A minibinder against an LRAT domain-containing protein

The target, from Nothobranchiidae: MSFASVSGPPRQQFADEELRDRDGKQPKPGDLIEIFRVTYQHWAVYIGEGNVVHFVASEGASGISTMPDKDQKGTVRKEKLKDVVGDSKWTINNYLDEKYPPRCNNDIVKAACNLVDSELSYNLFSYNCEHFATEMRNGRAVSRQVDKAKDVAVKGLGLLASTVSR

The starting binder, of 79 residues: MSERQKLFFKYMTLRIMMEMVGDEDEEEDERIFKAARKSFAKIEELEKKRKEYEKEAEKYLKELLKRLARKVKRKLRRQ

Predicted structure:
Amino acid sequence: MSFASVSGPPRQQFADEELRDRDGKQPKPGDLIEIFRVTYQHWAVYIGEGNVVHFVASEGASGISTMPDKDQKGTVRKEKLKDVVGDSKWTINNYLDEKYPPRCNNDIVKAACNLVDSELSYNLFSYNCEHFATEMRNGRAVSRQVDKAKDVAVKGLGLLASTVSR
Amino acid sequence: MSERQKLFFKYMTLRIMMEMVGDEDEEEDERIFKAARKSFAKIEELEKKRKEYEKEAEKYLKELLKRLARKVKRKLRRQ
Repeated sequence: MSFASVSGPPRQQFADEELRDRDGKQPKPGDLIEIFRVTYQHWAVYIGEGNVVHFVASEGASGISTMPDKDQKGTVRKEKLKDVVGDSKWTINNYLDEKYPPRCNNDIVKAACNLVDSELSYNLFSYNCEHFATEMRNGRAVSRQVDKAKDVAVKGLGLLASTVSR
Repeated sequence: MSERQKLFFKYMTLRIMMEMVGDEDEEEDERIFKAARKSFAKIEELEKKRKEYEKEAEKYLKELLKRLARKVKRKLRRQ
């Protein structure tokens, strides 16, 4: 014996139309959301109706994020976009689409939603929120923010080794 | 990039460089990296608190603007 919990259709369509990124663009299901935190960027997958799915380390405090660089437990969460962004600026950014064609939008949303409440290993350098987001949309776990740091590190070590060996 | 983002970028590059070189003092390196991460977490926390106080100040200024509008309206009725 169960009861219907909802009378009348919800107004999810209007909620989606009220959301605009920093450039005034409205997100569509499957879009990647880049959120500008104080020291880093947090990433999420927009799934429609004002909701996102994103991957966070389990030690993250409410409103205070860390990106651990040792493997630890992370959780895939479904949350309201407005709650996740708070006062941070955010933008729609599907930067990987040219290199790796995205899945169709319904498949992106399905993949992300199938993982909600899953516990996965989190690591800043090998698998963080950006890796999760790009994997959901483009089928490849990529973090541009980490990859740039790796490129600079390799070049920096070359220069340091050259300087020291003289 | 903001200055704080540049600082965390430096943290990432140093972490990667030291991992690539490797050596015998990994325990001390890890202690220092852990301390650095705590500092970054504090930076995030303080910025959140700063924004909260900004919102609180804005709230009170909006109330004062409403009170000013009421005062002006009353003064105009007396004329």

The site combines a helical face of the target, including A149, V152, A153 and L157, with loops bearing T39, D69, K70 and F125. The binder's first helix spans both, while its second lies against the loops. Nothing here is assayed; all structures and effects on binding are model predictions. Each candidate is built on the incumbent, the best design so far.

Introduced into this binder, Q5A, M12F, F40Y and E44D are a large predicted setback for binding. Originally, binder Q5, F40 and E44 meet target T39, and binder M12 lies against target L124, F125 and A149. The candidate has no reliable bound structure, so crowding by the new ring at position 12 is only a conjecture.

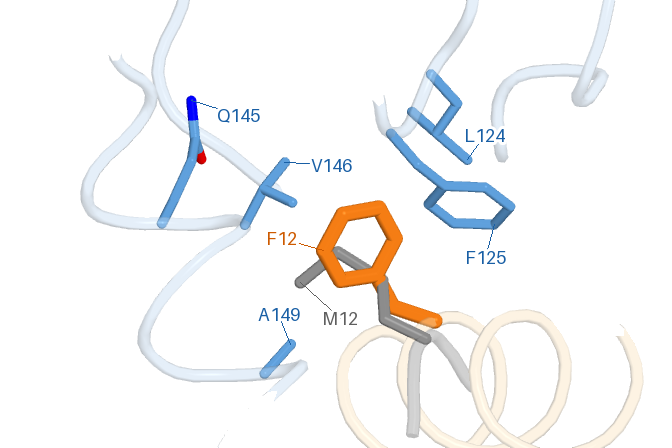
M12F near target L124, F125 and A149, with the old side chain gray, the new one orange and target residues blue. Here and below, any dashes link polar atoms that lie close in one sampled model; a bond that most other predictions lack is treated as absent in the text.

Predicted binding under M17Q, A41E, I43A and E44D is improved, and this candidate becomes the incumbent. Binder Q17 trades some of methionine's nonpolar contact for a hydrogen bond to the target's A153 backbone. Binder E41 reaches target M67, though near the like-charged target E59; A43 makes no steady contact, and D44 gives up hydrogen bonds to target T39. The new bond may help, but no edit is tested alone.

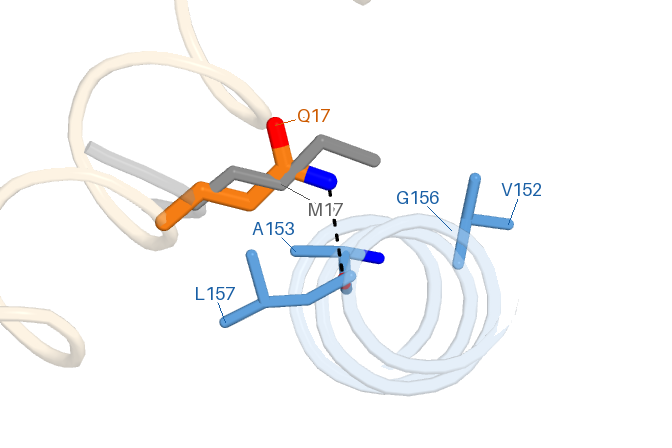
M17Q beside target A153, G156 and L157.

With E47P installed, the binder is predicted to be far superior, and the edit is kept. Neither side chain holds a steady target contact from this loop position. However, the binder's third helix now engages, laying L68 on target L157 and L160, and A69 on target L160. Proline restricts the backbone and may set the loop so that this helix meets the target.

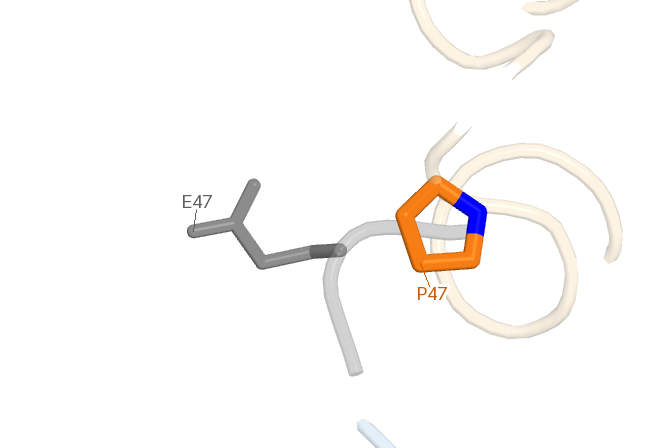
E47P, with no target residue close enough to be drawn.

As long as R4L, I16V, Q17F and E30A are included, the binder is expected to fall far short of the incumbent. Binder L4 loses target T39, and the shorter V16 loses target A149. Binder F17 covers more of the target helix but forfeits the backbone hydrogen bond, while A30 cannot form the salt bridge to target K70. The added nonpolar surface apparently fails to repay these losses.

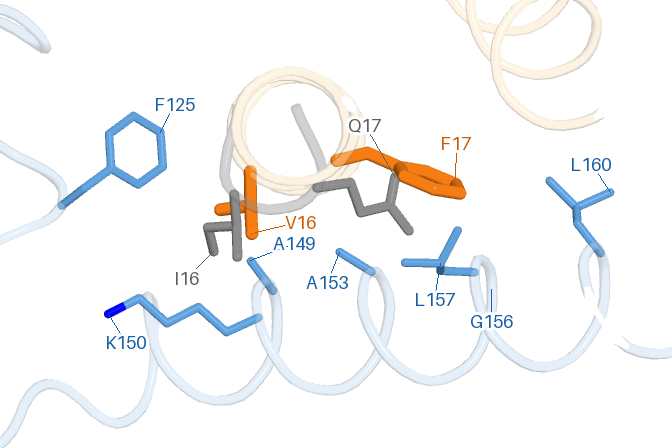
I16V and Q17F among target F125, A149, A153, L157 and L160.

Grafting R15I, I16R, E45D and L68V onto the incumbent greatly loosens its modelled grip, leaving no dependable bound structure. In the incumbent, binder R15 pairs with target D69, I16 nestles among target F125, A149, K150 and A153, L68 rests on target leucines, and E45 is unengaged. Removing the paired charge while putting one into a largely nonpolar pocket is a plausible cause.

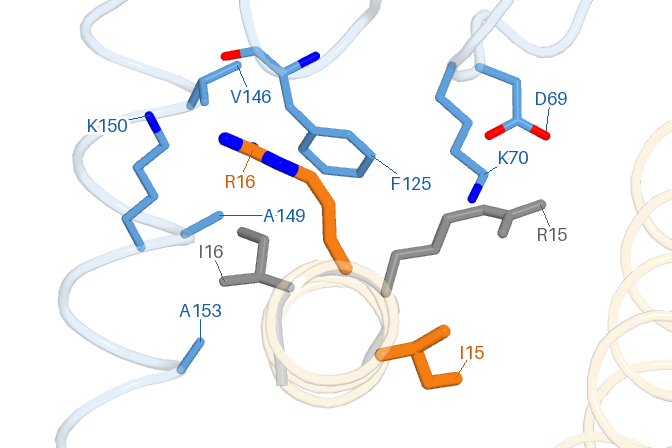
R15I and I16R, laid onto the earlier design's pose, near target D69, F125 and K150.

The F9T substitution sharply reduces predicted affinity. The binder's phenylalanine covers target K148, A149 and V152, whereas threonine makes no lasting contact. Binder T13 also loses target A149, and the salt bridge to target K70 disappears. This lone edit suggests that the patch needs a large nonpolar side chain, which may steady other contacts too.

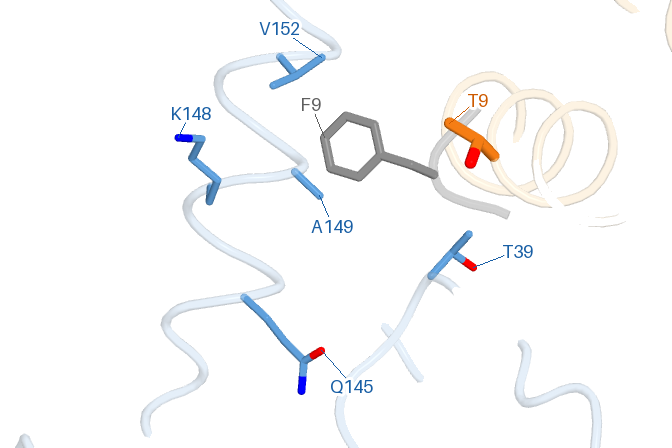
F9T opposite target K148, A149 and V152.

Introduced together, R4S, M12L, T13V and D44E are a neutral change for predicted binding, and the incumbent stays. Binder S4 loses target T39, but E44 bonds to the target backbone at V38 and T39. Binder L12 exchanges target V146 for L124, and V13 keeps threonine's partners. Either the edits are individually mild or their effects cancel.

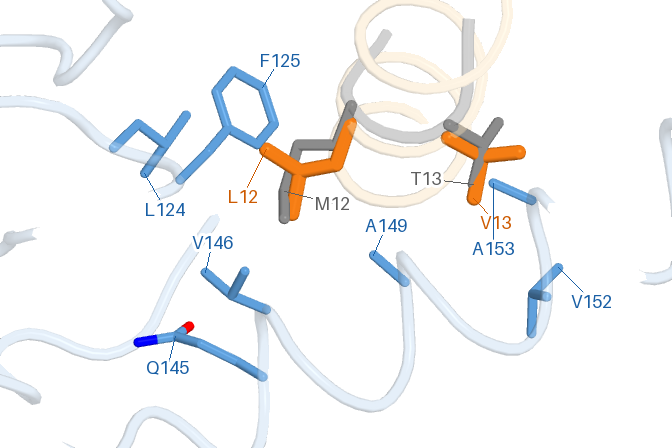
M12L and T13V against target L124, F125, A149 and V152.

Predicted binding under F9I, I16T, E45Q and L76M is severely impaired. Binder I9 loses the phenylalanine's contacts despite being nonpolar, suggesting that reach or shape matters. The smaller, polar T16 parts from target F125 and A149. Binder Q45 remains unengaged and M76 keeps target A161, so suspicion falls on the first helix.

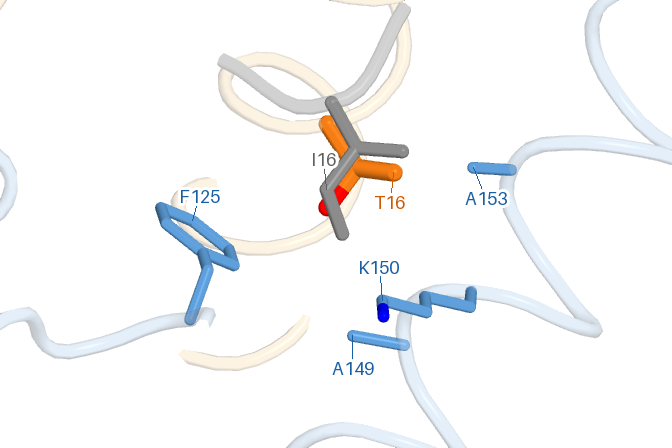
I16T beside target F125, A149, K150 and A153.

With F8G, Q17M, E30Q and A69M installed, the binder is predicted to be far inferior. Binder F8 sits among target T39, M67, P68 and L124; glycine scarcely reaches the target and may also weaken the helix. Binder M17 lacks the backbone hydrogen bond and Q30 the salt bridge, while M69 retains target L160. The cost cannot be apportioned.

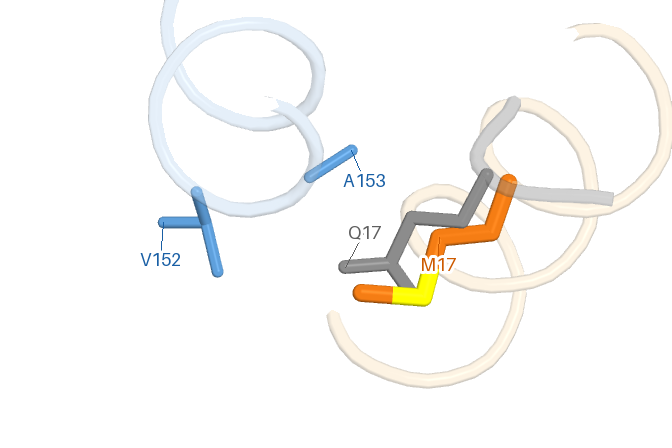
Q17M near target V152 and A153, with the old binder laid onto the new pose.

As long as R15D and A69L are included, the binder is expected to underperform the incumbent badly. Binder D15 puts a negative charge beside target D69, where arginine forms a salt bridge. Binder Y11 loses its hydrogen bond to that aspartate, and binder E30 its pairing with target K70. Since binder L69 still touches target L160, charge repulsion is the likelier explanation.

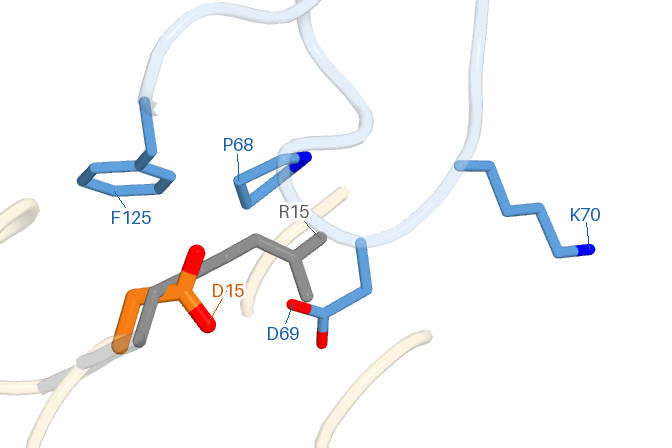
R15D near target P68, D69, K70 and F125.

Grafting R37A and F40L onto the incumbent loosens its predicted grip. Both original side chains touch target M67, and the arginine bonds to its backbone. Binder A37 meets only target I64, and L40 has no steady partner. Binder Y11 and R15 also lose their bonds to target D69, suggesting that the second helix supports contacts throughout this loop.

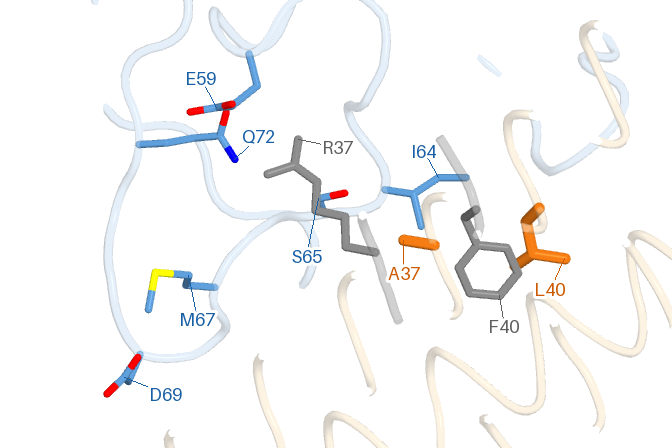
R37A and F40L by target I64, M67 and D69.

The T13V and A69I substitutions enhance predicted affinity, and both pass into the incumbent. Binder V13 meets target A149, V152 and A153 as threonine does, but offers that nonpolar patch a methyl instead of a hydroxyl. Binder I69 presents a larger side chain to target L160, which binder V72 now also touches. A better hydrophobic match is plausible, although T13V also appears in the earlier neutral candidate and neither edit can claim the gain alone.

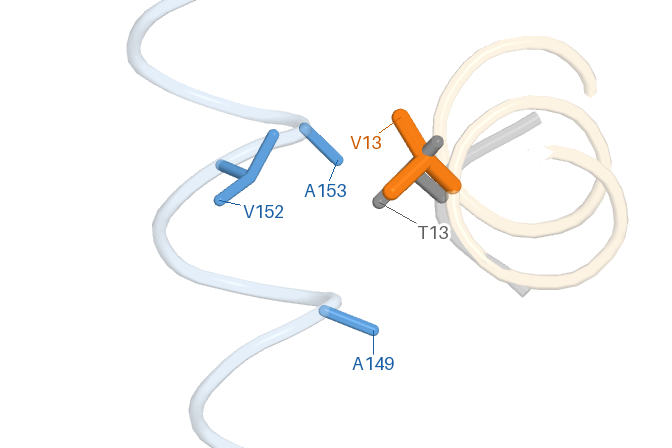
T13V facing target A149, V152 and A153.

Introduced into this binder, F8Y and V13I are a major predicted setback. Binder Y8 gains a hydrogen bond to the target's P68 backbone but loses target I64 and L124, and binder R4 loses its bond to target T39. Binder I13 keeps valine's partners. The hydroxyl may displace the ring, or isoleucine may be too bulky.

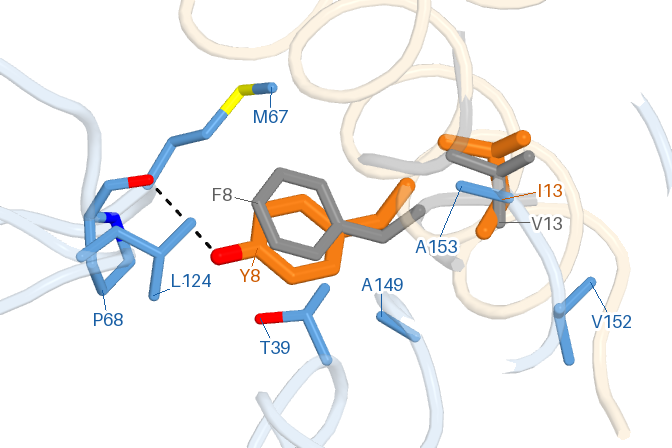
F8Y and V13I near target T39, P68, L124 and V152.

Predicted binding under E41L is preserved, and the incumbent stands. Binder position 41 shifts from target I64 to M67. Binder F8 and F40 also leave target I64, while F8, Y11 and M12 find new partners nearby. This loop seems to accept alternative packing, with no particular need for the glutamate's charge.

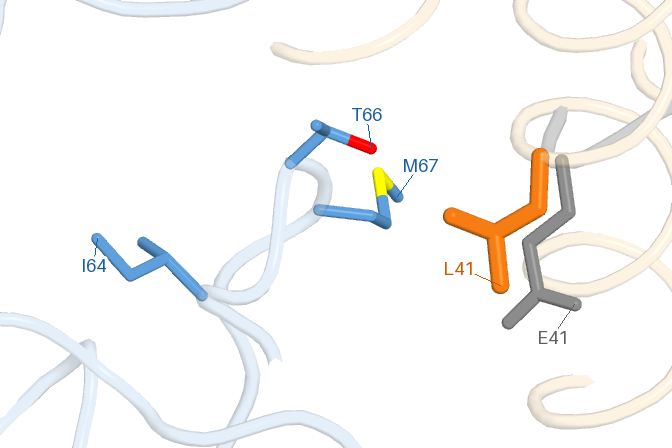
E41L beside target I64, T66 and M67.

With F9M, M12H, E41W and D44I installed, the binder is predicted to be much inferior. Binder M9 misses target V152, and the more polar H12 exchanges target V146 and A149 for L124. Binder W41 keeps target I64, but I44 loses the aspartate's hydrogen bond to that residue's backbone and touches target V38 instead. Thinner coverage of the target helix may contribute.

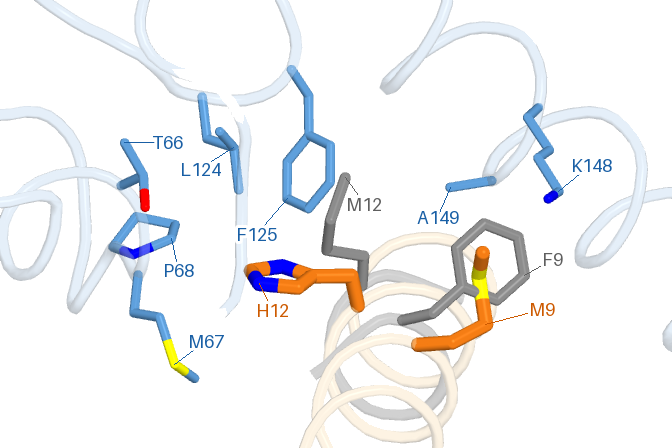
F9M and M12H near target L124, F125, K148 and A149.

The best design carries T13V, M17Q, A41E, I43A, E44D, E47P and A69I. It has a confidently modelled interface and is predicted to bind far better than the starting binder.

Its sequence: MSERQKLFFKYMVLRIQMEMVGDEDEEEDERIFKAARKSFEKADELPKKRKEYEKEAEKYLKELLKRLIRKVKRKLRRQ

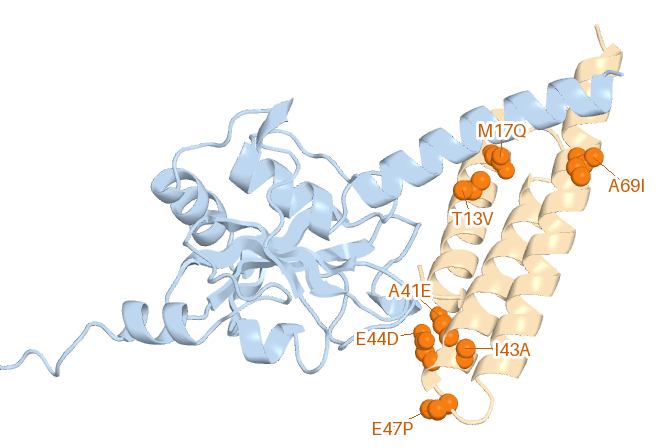
The final complex, with the target pale blue, the binder pale orange and side chains that differ from the start as orange spheres.

The predictions favor a nonpolar core on the binder's first helix. The clearest preference is for F9 over target K148, A149 and V152. Evidence from combined edits supports phenylalanine at binder position 8, methionine or leucine at 12, valine or threonine at 13, and isoleucine at 16, together covering the target's loops and helical face.

Around this core, the favored design has binder Y11, R15 and R37 at target D69, binder E30 opposite target K70, and binder Q17 bonded to the target's A153 backbone. Proline at binder position 47 appears to bring the third helix into play, with nonpolar L68, I69, V72 and L76 along the target surface around L160 and A161. Binder position 41 accepts glutamate or leucine. The predictions discourage shrinking the aromatic anchors, putting polar groups at binder position 16, and placing negative charge beside target D69.